Design review of a nanobody against a bacterial HTH hxlR-type domain-containing protein

Target, the HTH hxlR-type domain-containing protein: MTTARRGDLFDPQCPTRQLLDRVGTKWTSMAIKVLADAAPEEVRFGELRRRMPGISQKMLSVTLQSLVRDGLVARRVEPTVPPAVHYRLTDLGHSLDGPLAALRTWAETHMATIEHNNLTYAQD

Starting nanobody: QLQLVESGGGLVQAGGSMRLSCAASRNSDLTIMGWHRQAPGKQRELVAKIFESGTYYADSVKGRFTISRDNTKNTVYLQMNSLKVEDTAVYYCAAQGRNPGDGYWGQGTQVTVSS

Backbone model:
């Protein structure tokens, strides 16, 4: 039996490794969920921040910029004073929502066990 | 102006089946279509969506509901089986176009599941 994809994923030059680094953050998971829940309505930057407690403005900006660059999120500027910036998921972004939701469900289901294990680890 | 028109709602007995349809009124480049629902006194929630690379279902309907799309008619369907009283809600069709700002809602269709 062969693992046909091991060479690509385990190649240090593989773009998949960099993509996993970018999409594997809690902020990406939260942003995708907020945008998925709001669809087909677009979400303004301020509302995204309000729905993601604990995120700084800088961190939200960096997170969204990365998602836009990767084509997972679309950005639209409304020419008001000051300009209003709106975000939505692209088709590719919607395809990522499912996998991330599954990971969130797993994490929520097992959080108590993981916390217990963490608290007992340093008994040495 | 693109409009989404839902049909197929109504009254059904628990355990029964119902099929919702949503047709887009115009030639359009809709990339994602889906269904949301809102029960009385509750927030609107995503039920299912269909996009070029797959489908998504809320956990509460997975295995019971099936979303499908006929691109030749710009129509999305929601097949609802094994209906429960808690599925009672107004069901809204939703769609996104390819361009930013291209988001659309239907007017909703009532689904009532009686015990």
């Amino acid at each position: 039996m062969t693992t046909a994809r091991r060479g690509d994923l385990f190649d240090p030059q593989c773009p998949t490794r960099q993509l996993l680094d970018r999409v594997g953050t809690k902020w990406t998971s939260m942003a995708i969920k907020v945008l998925a829940d709001a669809a087909p309505e677009e979400v303004r930057f301020g509302e995204l921040r309000r729905r993601m407690p604990g995120i700084s403005q800088k961190m939200l900006s960096v997170t969204l910029q990365s998602l836009v660059r990767d084509g997972l999120v679309a950005r639209r500027v409304e020419p008001t004073v000051p300009p209003a910036v709106h975000y939505r998921l692209t088709d590719l972004g919607h395809s990522l929502d499912g996998p991330l939701a599954a990971l969130r469900t797993w994490a929520e289901t097992h959080m108590a066990t993981i916390e217990h294990n963490n608290l007992t680890y340093a008994q040495d | 102006q693109l409009q989404l028109v839902e049909s197929g709602g109504g009254l059904v007995q628990a355990g029964g089946s119902m099929r919702l349809s949503c047709a887009a009124s115009r030639n359009s480049d809709l990339t994602i279509m889906g269904w949301h629902r809102q029960a009385p006194g509750k927030q609107r929630e995503l039920v299912a969506k269909i996009f070029e690379s797959g489908t998504y279902y809320a956990d509460s309907v997975k295995g019971r509901f099936t979303i499908s799309r006929d691109n030749t008619k710009n129509t999305v369907y929601l097949q609802m089986n094994s209906l429960k009283v808690e599925d009672t809600a107004v069901y809204y069709c939703a769609a996104q176009g390819r361009n930013p700002g291209d988001g659309y809602w239907g007017q909703g269709t009532q689904v009532t599941v009686s015990s």

All complexes described here were modelled, and the binding outcomes are predictions drawn from them, not measurements.

Round 1. With the swaps K49E and G101K (numbered sequentially along the chain), the nanobody was predicted to bind worse than the starting design. Binder Lys49 in CDR2 had formed a salt bridge with target Asp97 and a hydrogen bond with target His94, while the backbone of Gly101 in CDR3 had bonded to target Glu42. The variant could not be placed reliably on the target, so its contacts were unknown. A glutamate facing Asp97 would plausibly be repelled, but the two swaps could not be judged separately. The start remained the running best.

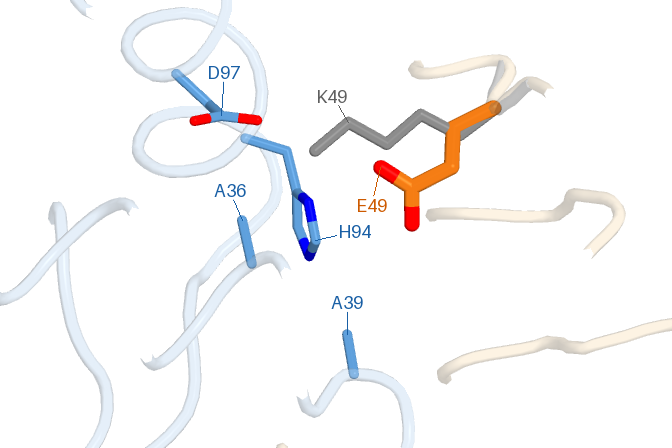
K49E is shown with the variant laid onto the earlier design's pose, the old side chain in gray, the new one in orange and target Ala36, Ala39, His94 and Asp97 in blue. The close-ups each come from a single predicted structure, whose polar contacts are dashed; only those that persist from model to model count as bonds in the text.

Round 2. The single swap I32L in CDR1 gave a design expected to be a far stronger binder. Isoleucine had rested against target Asp91 and His94, both helix residues, whereas leucine lay against His94 alone. Elsewhere, the backbone of binder Ser53 gained a hydrogen bond to Asp91, and binder Gln96 traded its bonds to target Leu89 and His94 for one to the backbone of target Pro40. Binder Asn99 lost its backbone bond to target Arg88. Leucine branches farther from the main chain than isoleucine, which may have let the neighbouring loops settle more favorably. This design became the running best.

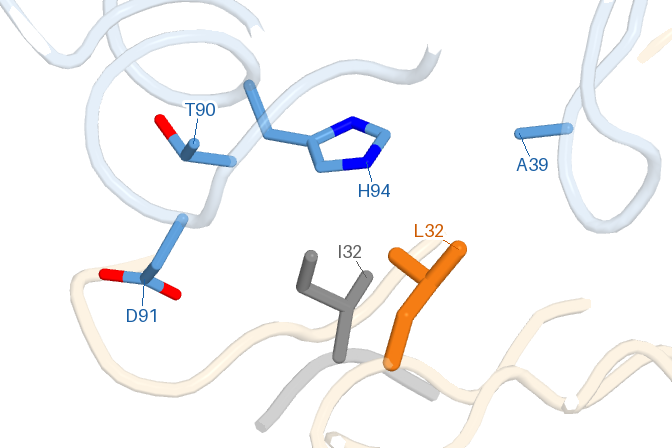
I32L is shown with target Ala39, Thr90, Asp91 and His94.

Round 3. Together, K49R and G101S were predicted to weaken binding. Arg49 still lay against target His94, but it bonded to the backbones of target Ala36 and Ala39, giving up lysine's salt bridge to Asp97 and hydrogen bond to His94. Ser101 only grazed target Glu42 and Arg76, without glycine's backbone bond, and binder Tyr56 came away from target Gly98. Keeping the positive charge thus did not keep the salt bridge, although either swap could have caused the decline. Neither was kept.

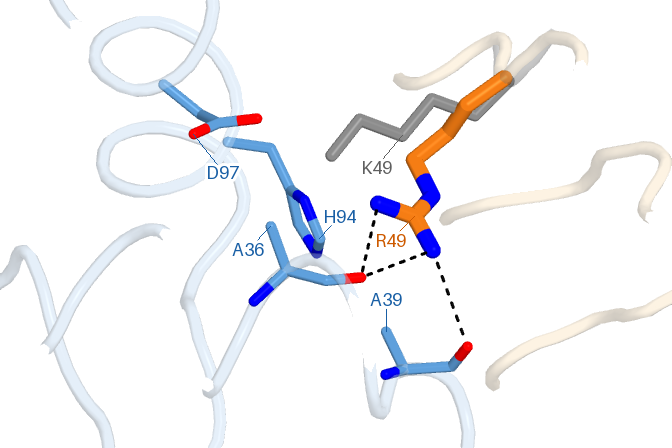
K49R is shown beside target Ala36, Ala39, His94 and Asp97.

Round 4. The L32N variant was predicted to bind far more weakly than the running best. Modelling gave no dependable arrangement of the complex, so there were no new contacts to compare. Asparagine resembles leucine in outline but ends in a polar amide, probably a poor substitute for a hydrocarbon surface against the ring of target His94. Leu32 stayed.

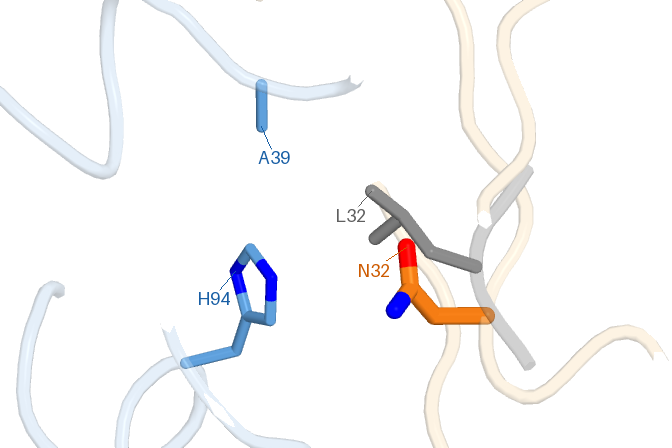
L32N is shown with target Ala39 and His94.

Round 5. Pairing E52S in CDR2 with G97P in CDR3 produced what was expected to be a weaker binder. Ser52 kept the backbone hydrogen bond to target Asp91, added one from its side chain and removed a negative charge from beside that aspartate. Pro97 retained a backbone bond to target Arg88. These local changes looked harmless or helpful, but binder Gln96 switched its bond from target Pro40 to His94, and binder Asp102 came near the like-charged target Glu42. Those shifts in CDR3 may have outweighed any gain. Both swaps were dropped, their separate effects unknown.

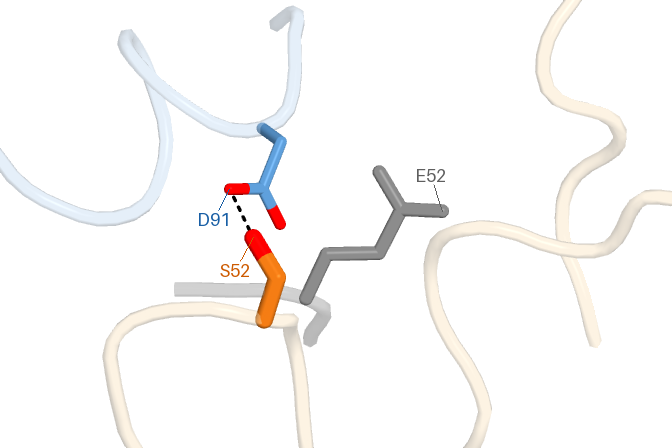
E52S is shown next to target Asp91.

Round 6. With S53G in CDR2, the design was predicted to bind worse. Serine had held target Asp91 through both its backbone and its hydroxyl, whereas glycine hardly reached it. Binder Gln96 also left target Arg88 and again exchanged its Pro40 bond for one to His94. A hydroxyl is a good partner for a carboxylate, and losing that pairing probably loosened the loop's hold. The running best was unchanged.

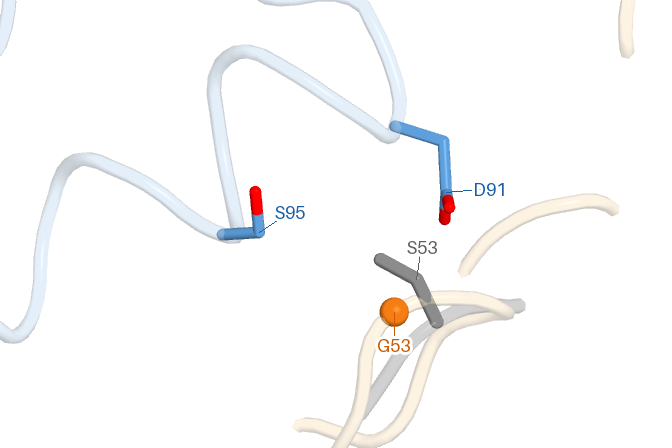
S53G is shown with target Asp91 and Ser95.

Round 7. The design carrying S28I in CDR1 and Y104W in CDR3 was predicted to bind more tightly. Position 28 made no lasting contact with the target as either serine or isoleucine, and Trp104 merely brushed target Pro40, as tyrosine had. The contacts did not explain the gain, and neither swap could be credited alone. Both joined Leu32 in the running best.

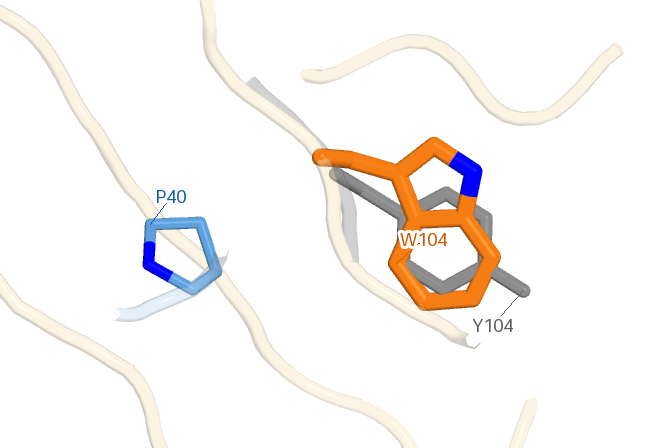
Y104W is shown near target Pro40.

Round 8. L32H was expected to make the nanobody a much weaker binder. Histidine still lay against target His94, and binder Glu52 gained contact with target Asp91, but the bond from binder Gln96 to the target's Pro40 backbone disappeared. Touching His94 was apparently not enough, and a flat, polar ring may have supported the surrounding loops less well than leucine. The swap was discarded.

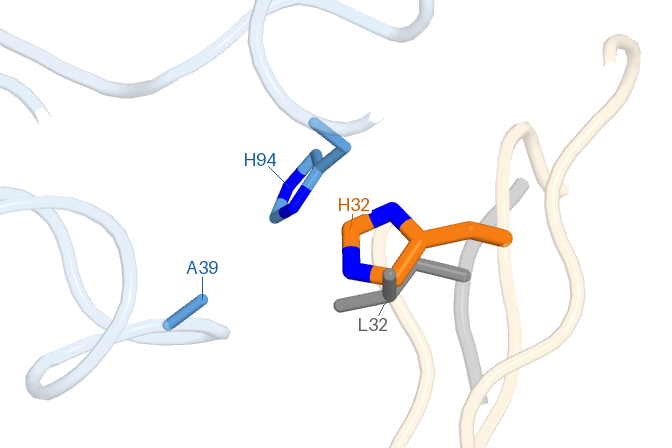
L32H is shown beside target Ala39 and His94.

Round 9. A variant combining L32Y and W104V was predicted to bind more weakly. The larger Tyr32 reached target Ala39 as well as His94, while Val104, like tryptophan, had only glancing contact with target Pro40. The backbone of binder Arg98 lost its hydrogen bond to target Arg88. Extra bulk at position 32 might have nudged CDR3, but the change at 104 could also have been responsible. Leu32 and Trp104 were retained.

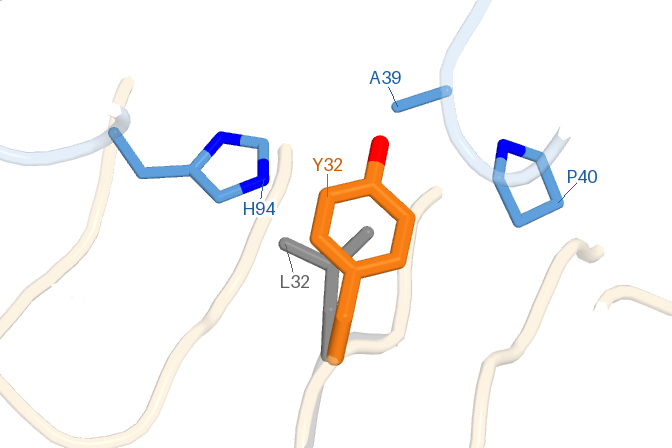
L32Y is shown with target Ala39, Pro40 and His94.

Round 10. After the swap L32G, predicted binding was far worse. With no side chain, position 32 lost target His94 and found no other stable partner. Binder Tyr56 parted from target Gly98, and binder Gln96 lost both its packing and its hydrogen bond at target Pro40. Bonds from Gln96 to the target's Leu89 backbone and from binder Asn99 to target Arg88 returned but did not compensate. This suggested that leucine filled a space on which the wider interface depended, and it stayed in the running best.

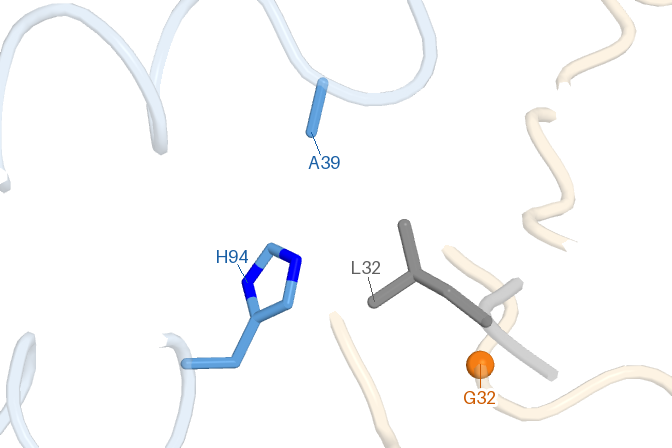
L32G is shown with target Ala39 and His94.

Round 11. F51S in CDR2 yielded a design expected to be a far weaker binder. The phenylalanine ring had covered target His94 and Ser95, whereas serine only skimmed Asp91. Binder Ser53 picked up contact with Ser95, but both it and Glu52 lost their backbone bonds to Asp91, and binder Gln96 lost its bond to target Pro40. The ring probably served both to pack against the helix and to position CDR2 for hydrogen bonding. Phe51 was kept.

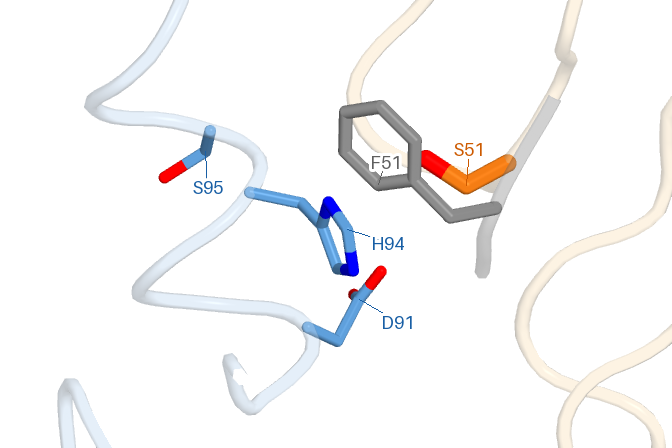
F51S is shown alongside target Asp91, His94 and Ser95.

Round 12. L32N, now made in the design carrying Ile28 and Trp104, was again predicted to bind far worse. As in round 4, no trustworthy placement on the target emerged. The swaps at 28 and 104 evidently did not make up for losing leucine against target His94, and the running best stood.

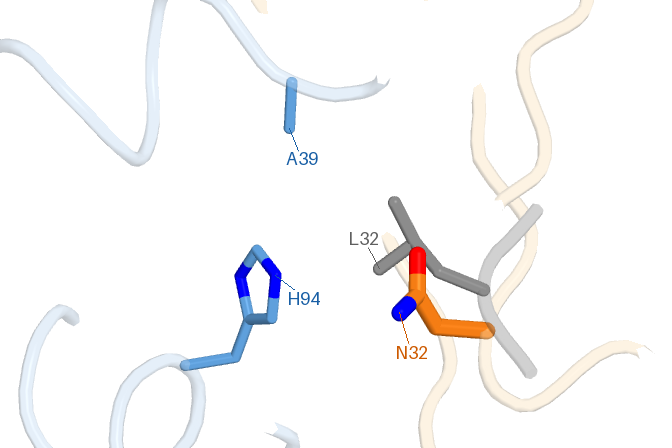
L32N is shown next to target Ala39 and His94.

Round 13. With A94Y at the base of CDR3, the nanobody was predicted to bind about as well as before. Binder Ala94 had touched Pro40 in a target loop, and tyrosine extended that contact to the adjacent Ala39. There seemed to be room for a ring here, but the added contact brought no clear benefit. The running best kept alanine.

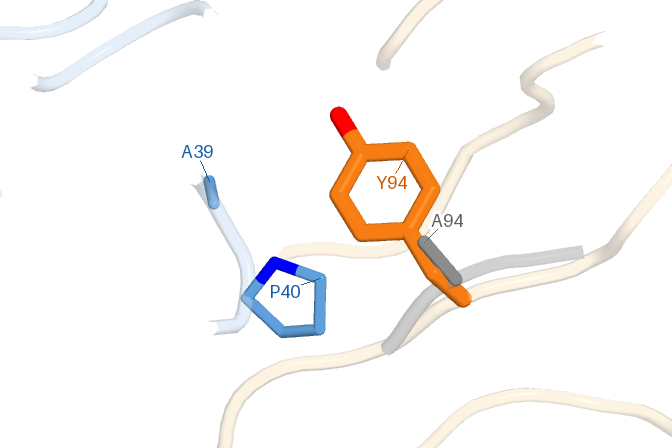
A94Y is shown with target Ala39 and Pro40.

Round 14. G101H was predicted to weaken binding. Histidine leaned on target Arg76, but glycine's backbone hydrogen bond to target Glu42 was lost, as it had been with serine in round 3. Glycine can adopt backbone angles that other residues resist, and this may have allowed CDR3 to make that bond. Gly101 remained.

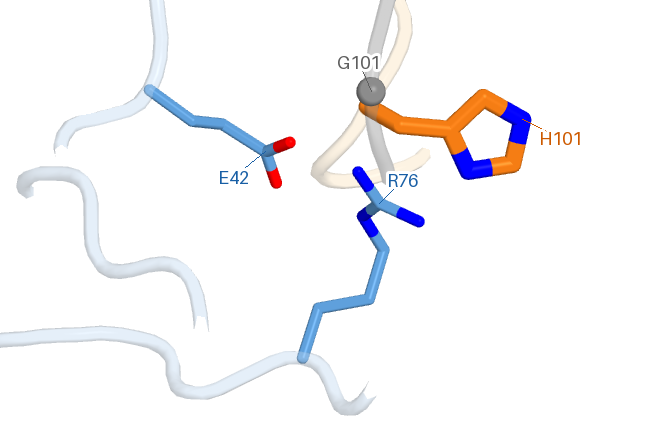
G101H is shown with target Glu42 and Arg76.

Round 15. The CDR3 swap P100W gave a design expected to be a stronger binder. Proline had contacted only target Arg76. Tryptophan spread across the target's strand residues Ala74, Arg75, Arg76, His86, Tyr87 and Arg88, and reached Glu42 in the loop. Binder Asn99 replaced Gly97 in making a backbone bond to Arg88, and binder Lys49 and Tyr56 both settled against target Asp97. The broad indole ring suits a sheet surface bearing arginines, whose long chains and charged ends associate well with aromatics, and this coverage probably explained the gain. Trp100 was carried into the running best.

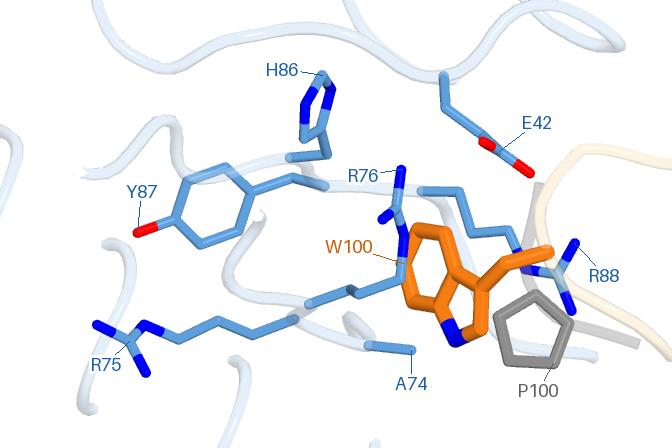
P100W is shown with target Glu42, Ala74, Arg75, Arg76, His86, Tyr87 and Arg88.

Round 16. The S53Q variant was predicted to bind much more weakly. Glutamine kept the backbone bond to target Asp91, but its side chain only rested against that residue, where serine's had formed a hydrogen bond. Binder Phe51 gained contact with Asp91, while binder Lys49 lost its packing against target Asp97. Taken with round 6, this suggested that the site favored a short hydrogen-bond donor, since glycine had no side chain to offer and glutamine was probably too long. Ser53 was kept.

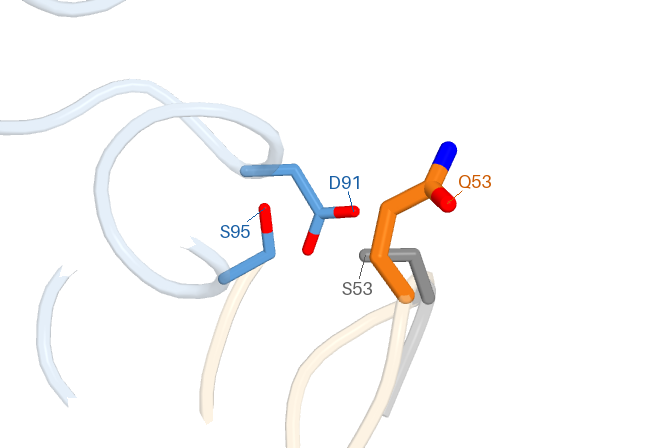
S53Q is shown beside target Asp91 and Ser95.

The best design overall came from round 15. It carried S28I, I32L, P100W and Y104W, and was predicted to bind far more tightly than the start, with a confidently modelled interface.

Final nanobody: QLQLVESGGGLVQAGGSMRLSCAASRNIDLTLMGWHRQAPGKQRELVAKIFESGTYYADSVKGRFTISRDNTKNTVYLQMNSLKVEDTAVYYCAAQGRNWGDGWWGQGTQVTVSS

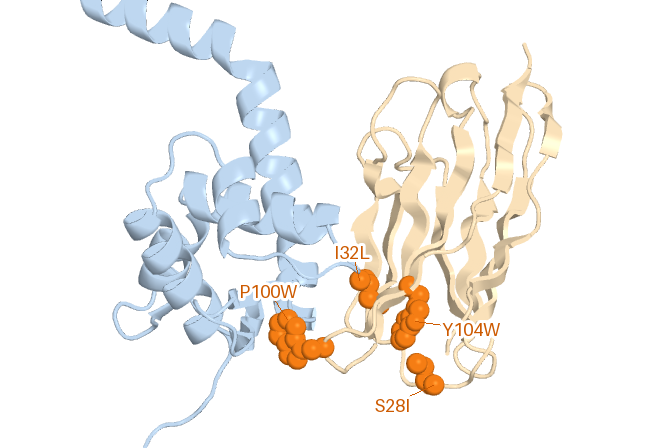
The whole final complex is shown with the target in pale blue, the binder in pale orange and the side chains that differ from the start as orange spheres.

Along the target helix bearing Asp91, His94 and Asp97, the predictions favored a binder with leucine at 32 and the aromatic Phe51 against His94, and the short hydroxyl of Ser53 at Asp91. Lys49 supplied the salt bridge to Asp97, though it was never changed alone. In CDR3, they favored a broad tryptophan at 100 over the target's strands, glycine at 101 beside target Glu42, and an arrangement that let Gln96 bond to the backbone of target Pro40. Binder position 94 accepted alanine or tyrosine, while Ile28 and Trp104 were supported only as a pair. The predictions argued most strongly against isoleucine, asparagine, histidine or glycine at 32, serine at 51 and glutamine at 53, and also against removing the hydroxyl at 53 or adding bulk at 101.